# A nanobody against the strands and helices of Iridovirus protein 242L

The surface covered by this nanobody lies on the putative GIY-YIG domain-containing protein 242L of Iridovirus. It includes a strand bearing leucine, tryptophan and phenylalanine, a helix that mixes nonpolar and charged side chains, and another helical stretch that runs into a loop. The structures and binding effects described here are all computed, and none is measured.

Target sequence: MEEKNGWNIYMVTMKNGNIYTGISNNVLKRFDTHCNGKGAKCLRGKGPLKLSWFSKANYSHGEAASLEYTIKKQTKKVKLQIIKLNVLDVKTFLNGKMK

Starting nanobody: QVQLVETGGGLVQAGGSLRLSCAASGRISRYFNLAWFRQAPGTEREFVALIDTDGKTKYADSVKGRFVISRDNDKNMAYLQMNSLKSEDTAIYYCGALLALVAGGTIDEGRVAYWGQGTQVTVSS

Predicted starting complex, target first:
Amino acid sequence: MEEKNGWNIYMVTMKNGNIYTGISNNVLKRFDTHCNGKGAKCLRGKGPLKLSWFSKANYSHGEAASLEYTIKKQTKKVKLQIIKLNVLDVKTFLNGKMK
Amino acid sequence: QVQLVETGGGLVQAGGSLRLSCAASGRISRYFNLAWFRQAPGTEREFVALIDTDGKTKYADSVKGRFVISRDNDKNMAYLQMNSLKSEDTAIYYCGALLALVAGGTIDEGRVAYWGQGTQVTVSS
């Protein structure tokens, strides 16, 4: 069993402006996979895709999955704020927002 | 992944011209905005010019009218034509592949997903 603290959260913007949230231990490779139509099914045919943001902070896989779940429940406005502010650590951002 | 290699730096007299090239490798390079940044000794790395995937450009005020950025998507190249060079243009110039811009977002080094290693430009007075 192997646990890595190299997981990041990222956002991909579709042609229609919708935002996809994902996690990966290699964001740029994962983004390339999405662009080739071999990634998430919901992104297929939605290009051109843009990598709009990724967290600079690293997380364990379990922590990244938990944060991903929380972020997916947020409004598009909140996701756009993460992108606009180039948020480094979403844990800090979400804790401040939840107050 | 994207690899970036800058060429074309060197020593040039004030008032002269120089053309920098940035070779981008990796098939995802077409999905990124390409930009030039520069850093002089004792300063922060600063934005110089950006060209997006549609060919639209943005420039720092300090270089507007003197520098021209372009790209060739077929060759995965970005270019920076630098004219009317001044001593304050002396710096290491870095090519970067940038994340997408959003309304109200800034162009800063935090949006750069990949950096080149830089090329020195020295403008003698």
């Amino acid at each position: 069993m192997e646990e890595k603290n190299g997981w990041n959260i990222y956002m991909v913007t579709m042609k229609n402006g919708n935002i996809y949230t994902g996690i990966s231990n290699n964001v740029l490779k994962r983004f390339d996979t999405h662009c080739n139509g071999k990634g998430a099914k919901c992104l297929r045919g939605k290009g051109p895709l843009k990598l709009s943001w990724f967290s600079k902070a690293n997380y364990s896989h379990g922590e990244a999955a938990s944060l991903e779940y929380t972020i997916k429940k947020q409004t598009k406005k909140v996701k756009l704020q993460i992108i606009k502010l180039n948020v480094l650590d979403v844990k800090t951002f979400l804790n401040g927002k939840m107050k | 992944q994207v690899q970036l290699v800058e060429t074309g730096g060197g020593l040039v007299q004030a008032g002269g011209s120089l053309r920098l090239s940035c070779a981008a490798s990796g098939r995802i390079s077409r999905y990124f905005n390409l930009a030039w940044f520069r850093q002089a000794p004792g300063t922060e790395r600063e934005f110089v010019a950006l060209i997006d995937t549609d060919g639209k450009t943005k420039y720092a005020d300090s270089v507007k009218g003197r520098f021209v950025i372009s790209r060739d998507n077929d060759k995965n190249m970005a270019y920076l034509q630098m004219n009317s060079l001044k001593s304050e243009d002396t710096a290491i110039y870095y090519c970067g592949a940038l994340l997408a811009l959003v309304a109200g977002g800034t162009i800063d080094e935090g949006r750069v997903a990949y950096w080149g290693q830089g090329t020195q430009v020295t403008v003698s007075s």

Residues are numbered sequentially along each chain, without an antibody numbering scheme. In the starting binder's CDR1 loop, Arg27 forms a salt bridge with target Asp32, Tyr31 rests on target Phe31 and Cys35, and Phe32 meets target Leu28. In CDR3, Leu99 and Ala100 lie along the target strand from Lys50 to Phe54, while Val102 and Arg111 reach the helix around target Ile83.

Each candidate is made from the best design so far, the incumbent, and compared with it. Changes are always in the binder.

## The central strand and its margins

The first candidate is Ile28Tyr + Val112Tyr. Ile28 only grazes target Leu28, as Val112 does target Lys56. Computed binding goes down sharply, and no reliable bound arrangement emerges. These margins may lack room for large rings, though neither change can be blamed separately.

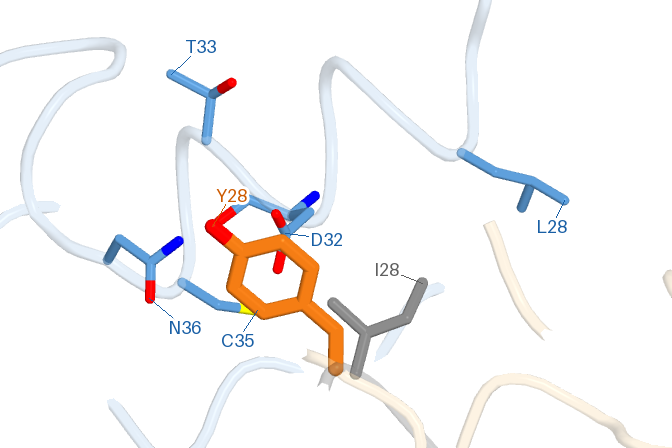
Ile28Tyr laid onto the earlier pose near target Leu28, Asp32 and Cys35, with the old side chain gray, the new one orange and target residues blue. Each close-up shows one of several predicted models, with close polar atoms joined by dashes; the text goes by what most predictions agree on, which may be fewer bonds.

Leu99Phe + Gly110Asn alters a leucine lying across target Leu51, Ser52, Trp53 and Phe54, and a glycine that brushes target Asn86. Computed binding goes up, and this candidate becomes the incumbent. Phe99 covers target Ser52 through Phe54, and Asn110 makes a backbone hydrogen bond to target Asn86. Binder Ile28 and Tyr114 also settle against target Leu28 and Phe54, respectively. A flat ring plausibly suits this aromatic stretch of strand, but the gain belongs to the pair of changes.

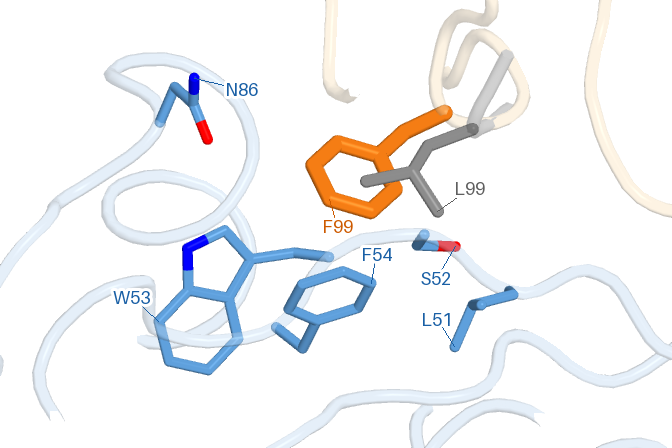
Leu99Phe beside target Leu51, Ser52, Trp53 and Phe54.

Ala100Ile enlarges a residue that sits against target Lys50 and is hydrogen-bonded, backbone to backbone, with target Leu51. The change is expected to hurt badly. Ile100 still touches target Lys50, but the hydrogen bond is gone. A bulky side chain that branches close to the backbone probably keeps the loop from seating against the strand.

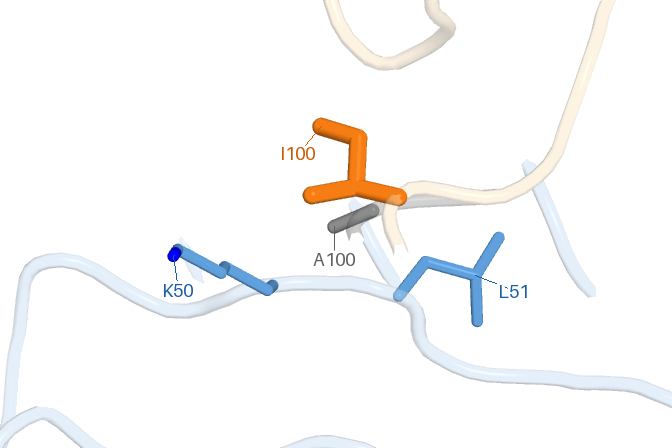
Ala100Ile with target Lys50 and Leu51.

In Phe99Trp + Val112Gln, the ring on target Ser52, Trp53 and Phe54 grows, and the valine skimming target Lys56 turns polar. The result is a large fall in computed binding. The binder cannot be placed with confidence, so there are no new contacts to read. The indole may be too broad for the site, although the glutamine could also contribute.

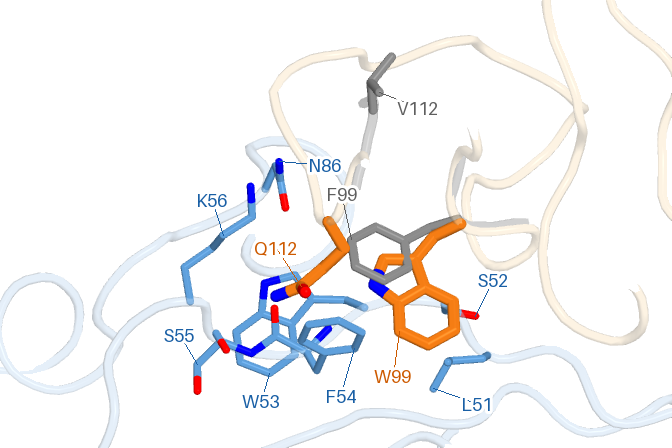
Phe99Trp + Val112Gln laid onto the earlier pose, with target Leu51 through Lys56 and Asn86.

Phe99Lys + Arg111Gln replaces the same ring along with an arginine that donates a hydrogen bond to the backbone of target Ile83. Computed binding goes down steeply, leaving no well-defined complex. Burying a lysine charge against aromatic residues is likely to be costly, and the shorter glutamine may not reach the helix.

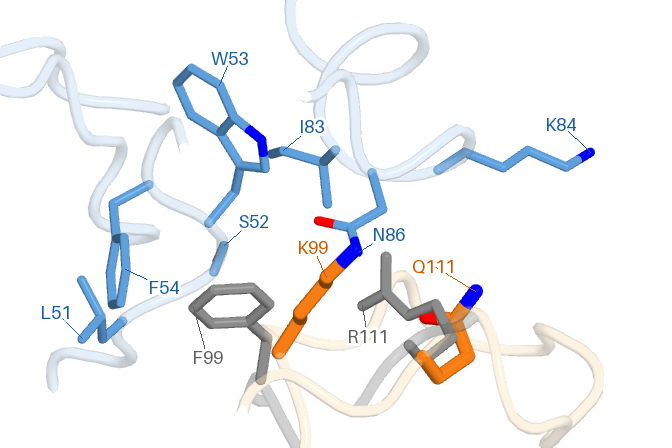
Phe99Lys + Arg111Gln laid onto the earlier pose, near target Trp53, Phe54, Ile83 and Lys84.

The next candidate, Phe99Arg + Gly104Leu, changes the strand-covering ring and a glycine in faint contact with target Lys84. Together they are expected to hurt greatly, and the binder's position becomes uncertain. Arginine may carry the same burial penalty as lysine, while losing glycine could restrict how the loop bends.

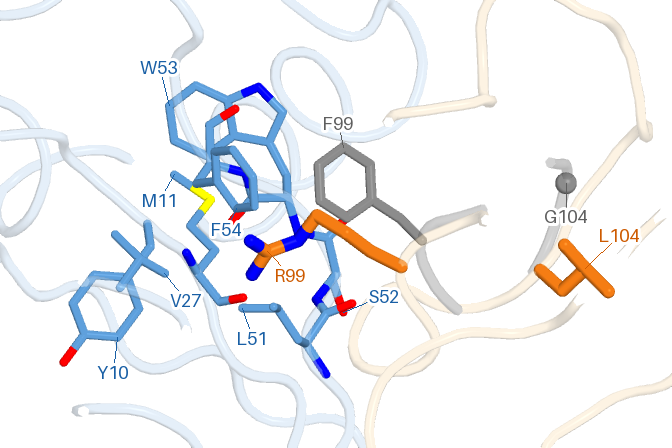
Phe99Arg + Gly104Leu laid onto the earlier pose, with target Tyr10, Met11, Val27 and Leu51 through Phe54.

Phe99Tyr adds only a hydroxyl to the ring on target Ser52, Trp53 and Phe54. Computed binding goes down by a wide margin. Tyr99 touches the same residues, yet the salt bridge between binder Arg27 and target Asp32 disappears. The local contacts do not explain the loss. One possibility is that accommodating the hydroxyl disturbs the fit as far away as CDR1.

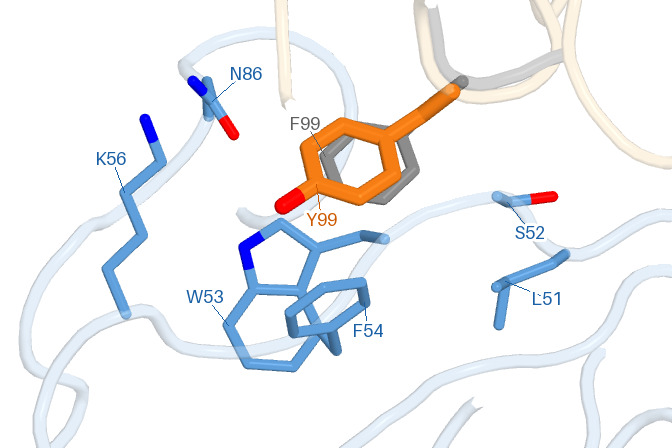
Phe99Tyr against target Ser52, Trp53 and Phe54.

## Along the strand from Lys50 to Lys56

Thr53Leu + Ala113Val acts at both ends of this target segment. Binder Thr53, in CDR2, hydrogen-bonds to target Lys50, and Ala113 scarcely reaches target Lys56. The pair is expected to help, and both changes are carried forward. Val113 lies against target Phe54 and makes a backbone hydrogen bond to target Lys56, whereas Leu53 has no lasting partner.

Several contacts are given up: binder Asp54 loses a salt bridge to target Lys50, Ala100 loses its backbone bond to target Leu51, and Ile28 no longer rests on target Leu28. The new contacts of Val113 may outweigh these losses, though the changes are not tested apart. The Ala100 hydrogen bond thus appears dispensable, which makes crowding the likelier explanation for Ala100Ile.

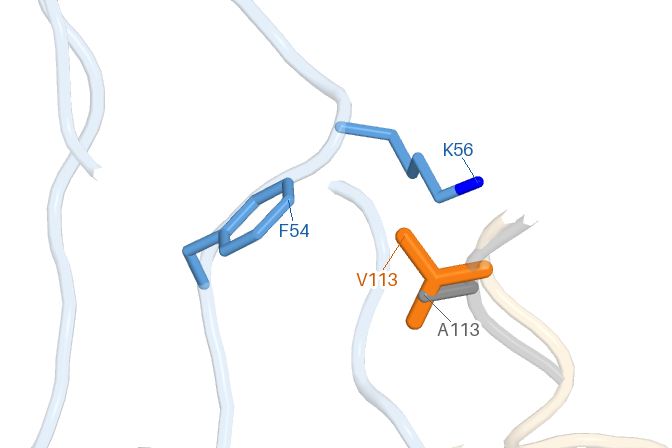
Ala113Val beside target Phe54 and Lys56.

Phe99Met + Asn110Met puts flexible chains in place of the ring on the strand and the asparagine whose backbone bond reaches target Asn86. Computed binding goes down heavily. The binder shifts, with Met99 spanning target Leu51 through Phe54 and Met110 making backbone hydrogen bonds to target Lys56 and Asn86. Ala100 regains its bond to target Leu51, Val102 meets target Lys84 and Arg111 meets target Asn86, but Tyr31 loses a hydrogen bond to target Asp32. The added contacts seem not to compensate for losing the rigid ring and the previous seating.

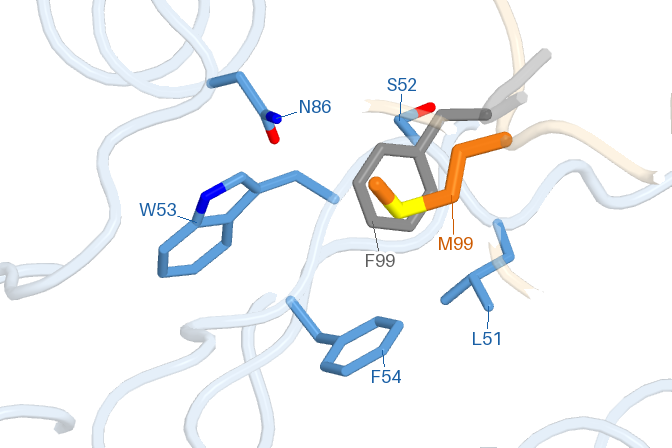
Phe99Met with target Leu51 through Phe54 and Asn86.

## Between the Lys84 helix and the strand

Val102Leu lengthens a side chain that, in the incumbent, rests on target Leu80. Computed binding goes up, and the change is kept. Leu102 itself only brushes target Lys84, but binder Ala103 and Arg111 now press against that lysine, whose long hydrocarbon stem offers a packing surface. The benefit is probably indirect, arising from an adjustment of the loop.

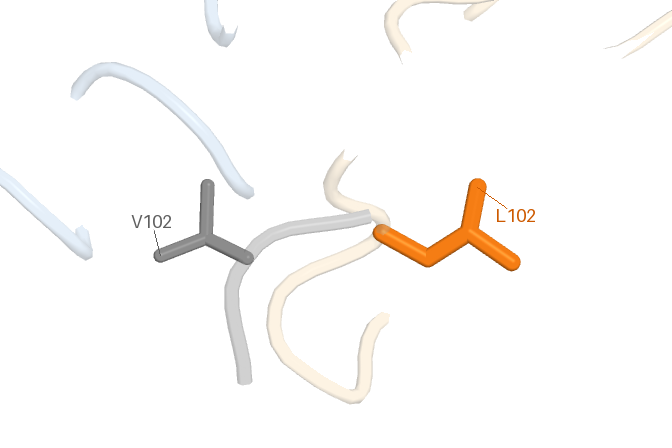
Val102Leu, with the old binder laid onto the new pose and no target residue close enough to be drawn.

Phe99Ile exchanges the ring on target Ser52, Trp53 and Phe54 for a branched aliphatic group. This is expected to hurt severely. Ile99 keeps those partners and adds target Leu51, but the binder moves. Ile28 gains target Leu28 and Asp32, and Leu102 gains target Ile83, while Arg27 stops packing against target Leu28 and Lys29 and Leu101 leaves target Thr13. Since this is a lone change, it suggests that position 99 depends on shape as well as hydrophobicity.

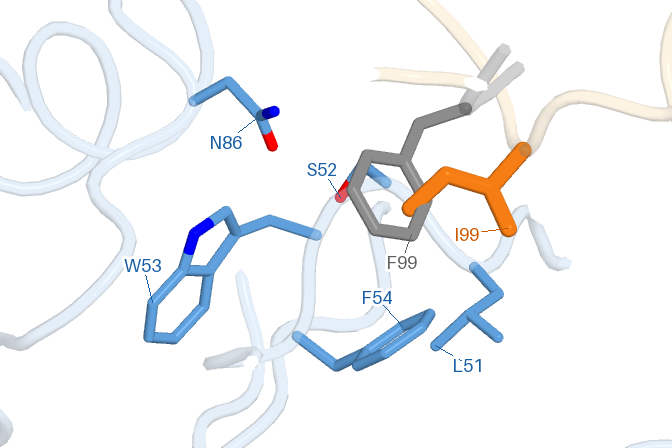
Phe99Ile beside target Leu51, Ser52, Trp53 and Phe54.

Lys58Tyr + Gly105Met combines a CDR2 position that has no steady partner with a glycine just touching target Lys84. Computed binding goes far down. Tyr58 remains unengaged, Met105 lies on target Lys84, and Leu102 reaches target Ile83. As with Phe99Ile, Arg27 loses its packing against target Leu28 and Lys29, and Leu101 parts from target Thr13. Extra contact at one helix may come at the expense of the fit elsewhere.

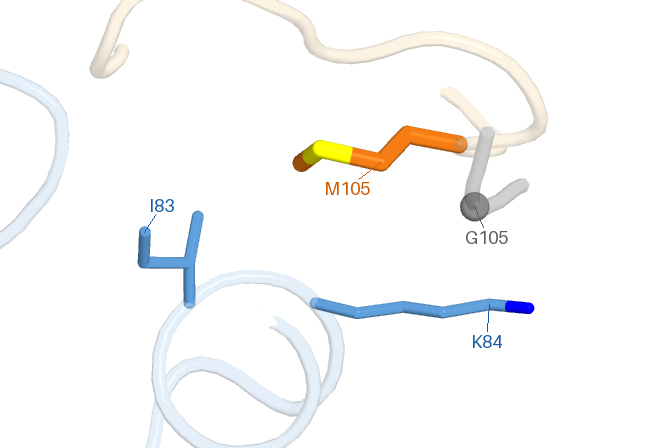
Gly105Met near target Ile83 and Lys84.

## The flanking helices and the Asn86 loop

Phe32Leu + Tyr114Asp removes two binder rings: Phe32 sits on target Leu28, and Tyr114 now lightly touches target Leu28 and Phe54. A large drop in computed binding follows, with no dependable placement of the binder. Leucine may cover this nonpolar patch less well, and aspartate would bring a charge next to it.

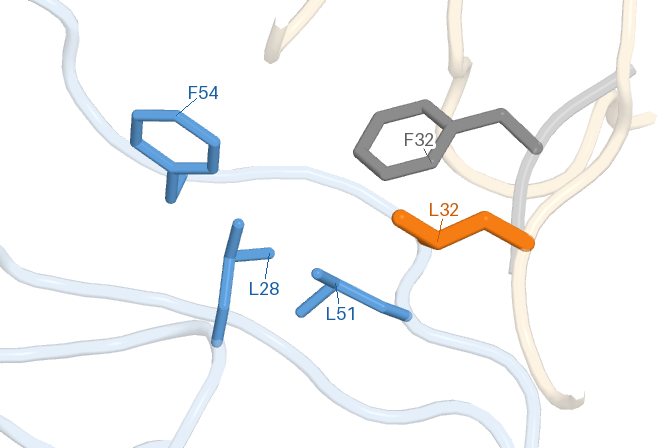
Phe32Leu with target Leu28, Leu51 and Phe54.

With Phe99Ser + Val112Leu, the ring on the strand becomes small and polar, and a valine now grazing target Asn86 grows longer. The combination is expected to hurt a great deal, and the prediction settles on no clear complex. Serine presumably leaves much of the strand uncovered. However, every change at position 112 has come with another, so its own share is unknown.

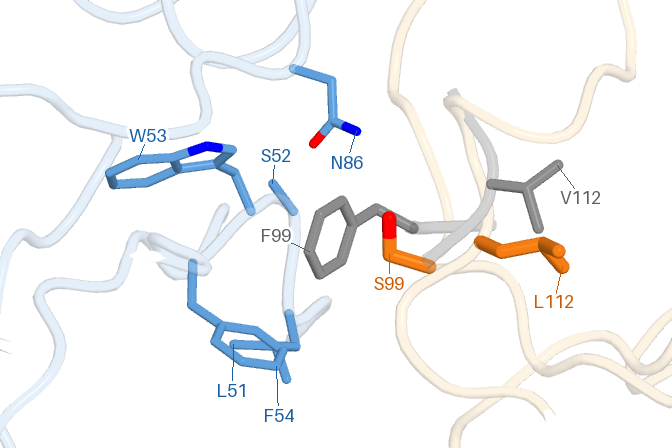
Phe99Ser + Val112Leu beside target Leu51 through Phe54 and Asn86.

Phe32Tyr + Asn110Tyr adds a hydroxyl to the ring on target Leu28 and enlarges the residue making a backbone bond to target Asn86. Computed binding goes down sharply, and the bound geometry is unresolved. The hydroxyl may be poorly suited to a nonpolar site, or Tyr110 may crowd the target loop.

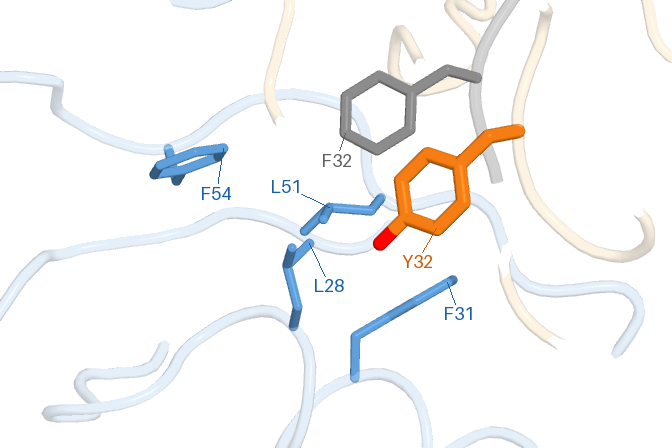
Phe32Tyr among target Leu28, Phe31, Leu51 and Phe54.

Ala103Trp replaces a methyl group resting on target Lys84 with an indole. Computed binding goes down, though less than in the other losses. Trp103 reaches both target Leu80 and Lys84, but Leu101 leaves target Thr13 and Arg111 no longer packs against target Lys84. The large ring appears to gain its contacts by displacing its neighbors.

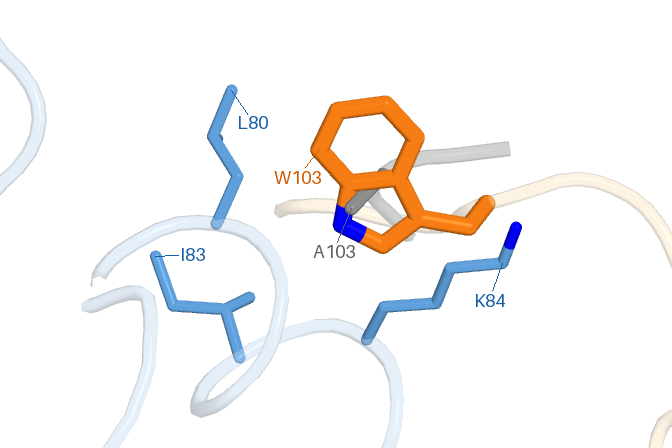
Ala103Trp against target Leu80, Ile83 and Lys84.

## The interface as a whole

The best design carries Thr53Leu + Leu99Phe + Val102Leu + Gly110Asn + Ala113Val. Its computed binding is far above that of the start, and its interface is predicted with confidence.

Final nanobody: QVQLVETGGGLVQAGGSLRLSCAASGRISRYFNLAWFRQAPGTEREFVALIDLDGKTKYADSVKGRFVISRDNDKNMAYLQMNSLKSEDTAIYYCGALFALLAGGTIDENRVVYWGQGTQVTVSS

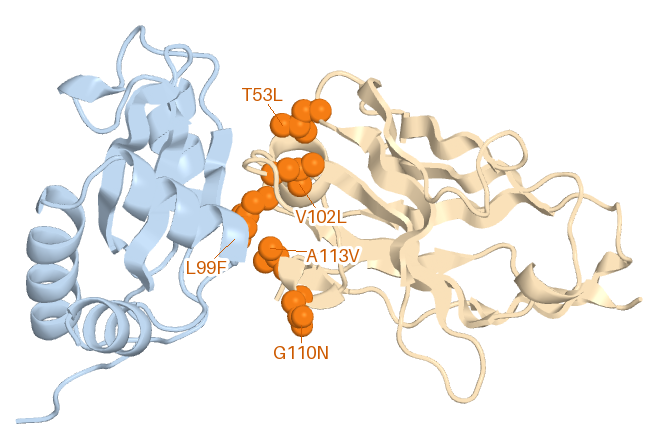
The final complex, with the target pale blue, the binder pale orange and the side chains that differ from the start as orange spheres.

On the central strand, the predictions favor phenylalanine at binder position 99, covering target Ser52, Trp53 and Phe54. Around it they favor a small Ala100 on target Lys50, a nonpolar Leu101 bridging target Thr13, Ser52 and Ile83, and a compact Val113 on target Phe54.

On one flank, the favored design keeps a positive Arg27 and a hydrogen-bonding Tyr31 at target Asp32, with the nonpolar ring of Phe32 on target Leu28. On the other, leucine at 102 accompanies the packing of Ala103 and Arg111 against target Lys84. Arg111 also hydrogen-bonds to that lysine's backbone, and Asn110 makes a backbone bond to target Asn86.

The predictions argue most directly against tyrosine or isoleucine at 99, isoleucine at 100 and tryptophan at 103. Charged, small, flexible or larger residues at 99, and replacements of Phe32, also fare poorly, although only paired changes test them. Above all, the predictions favor keeping the strand and both helices engaged together over adding contacts that unsettle the rest of the interface.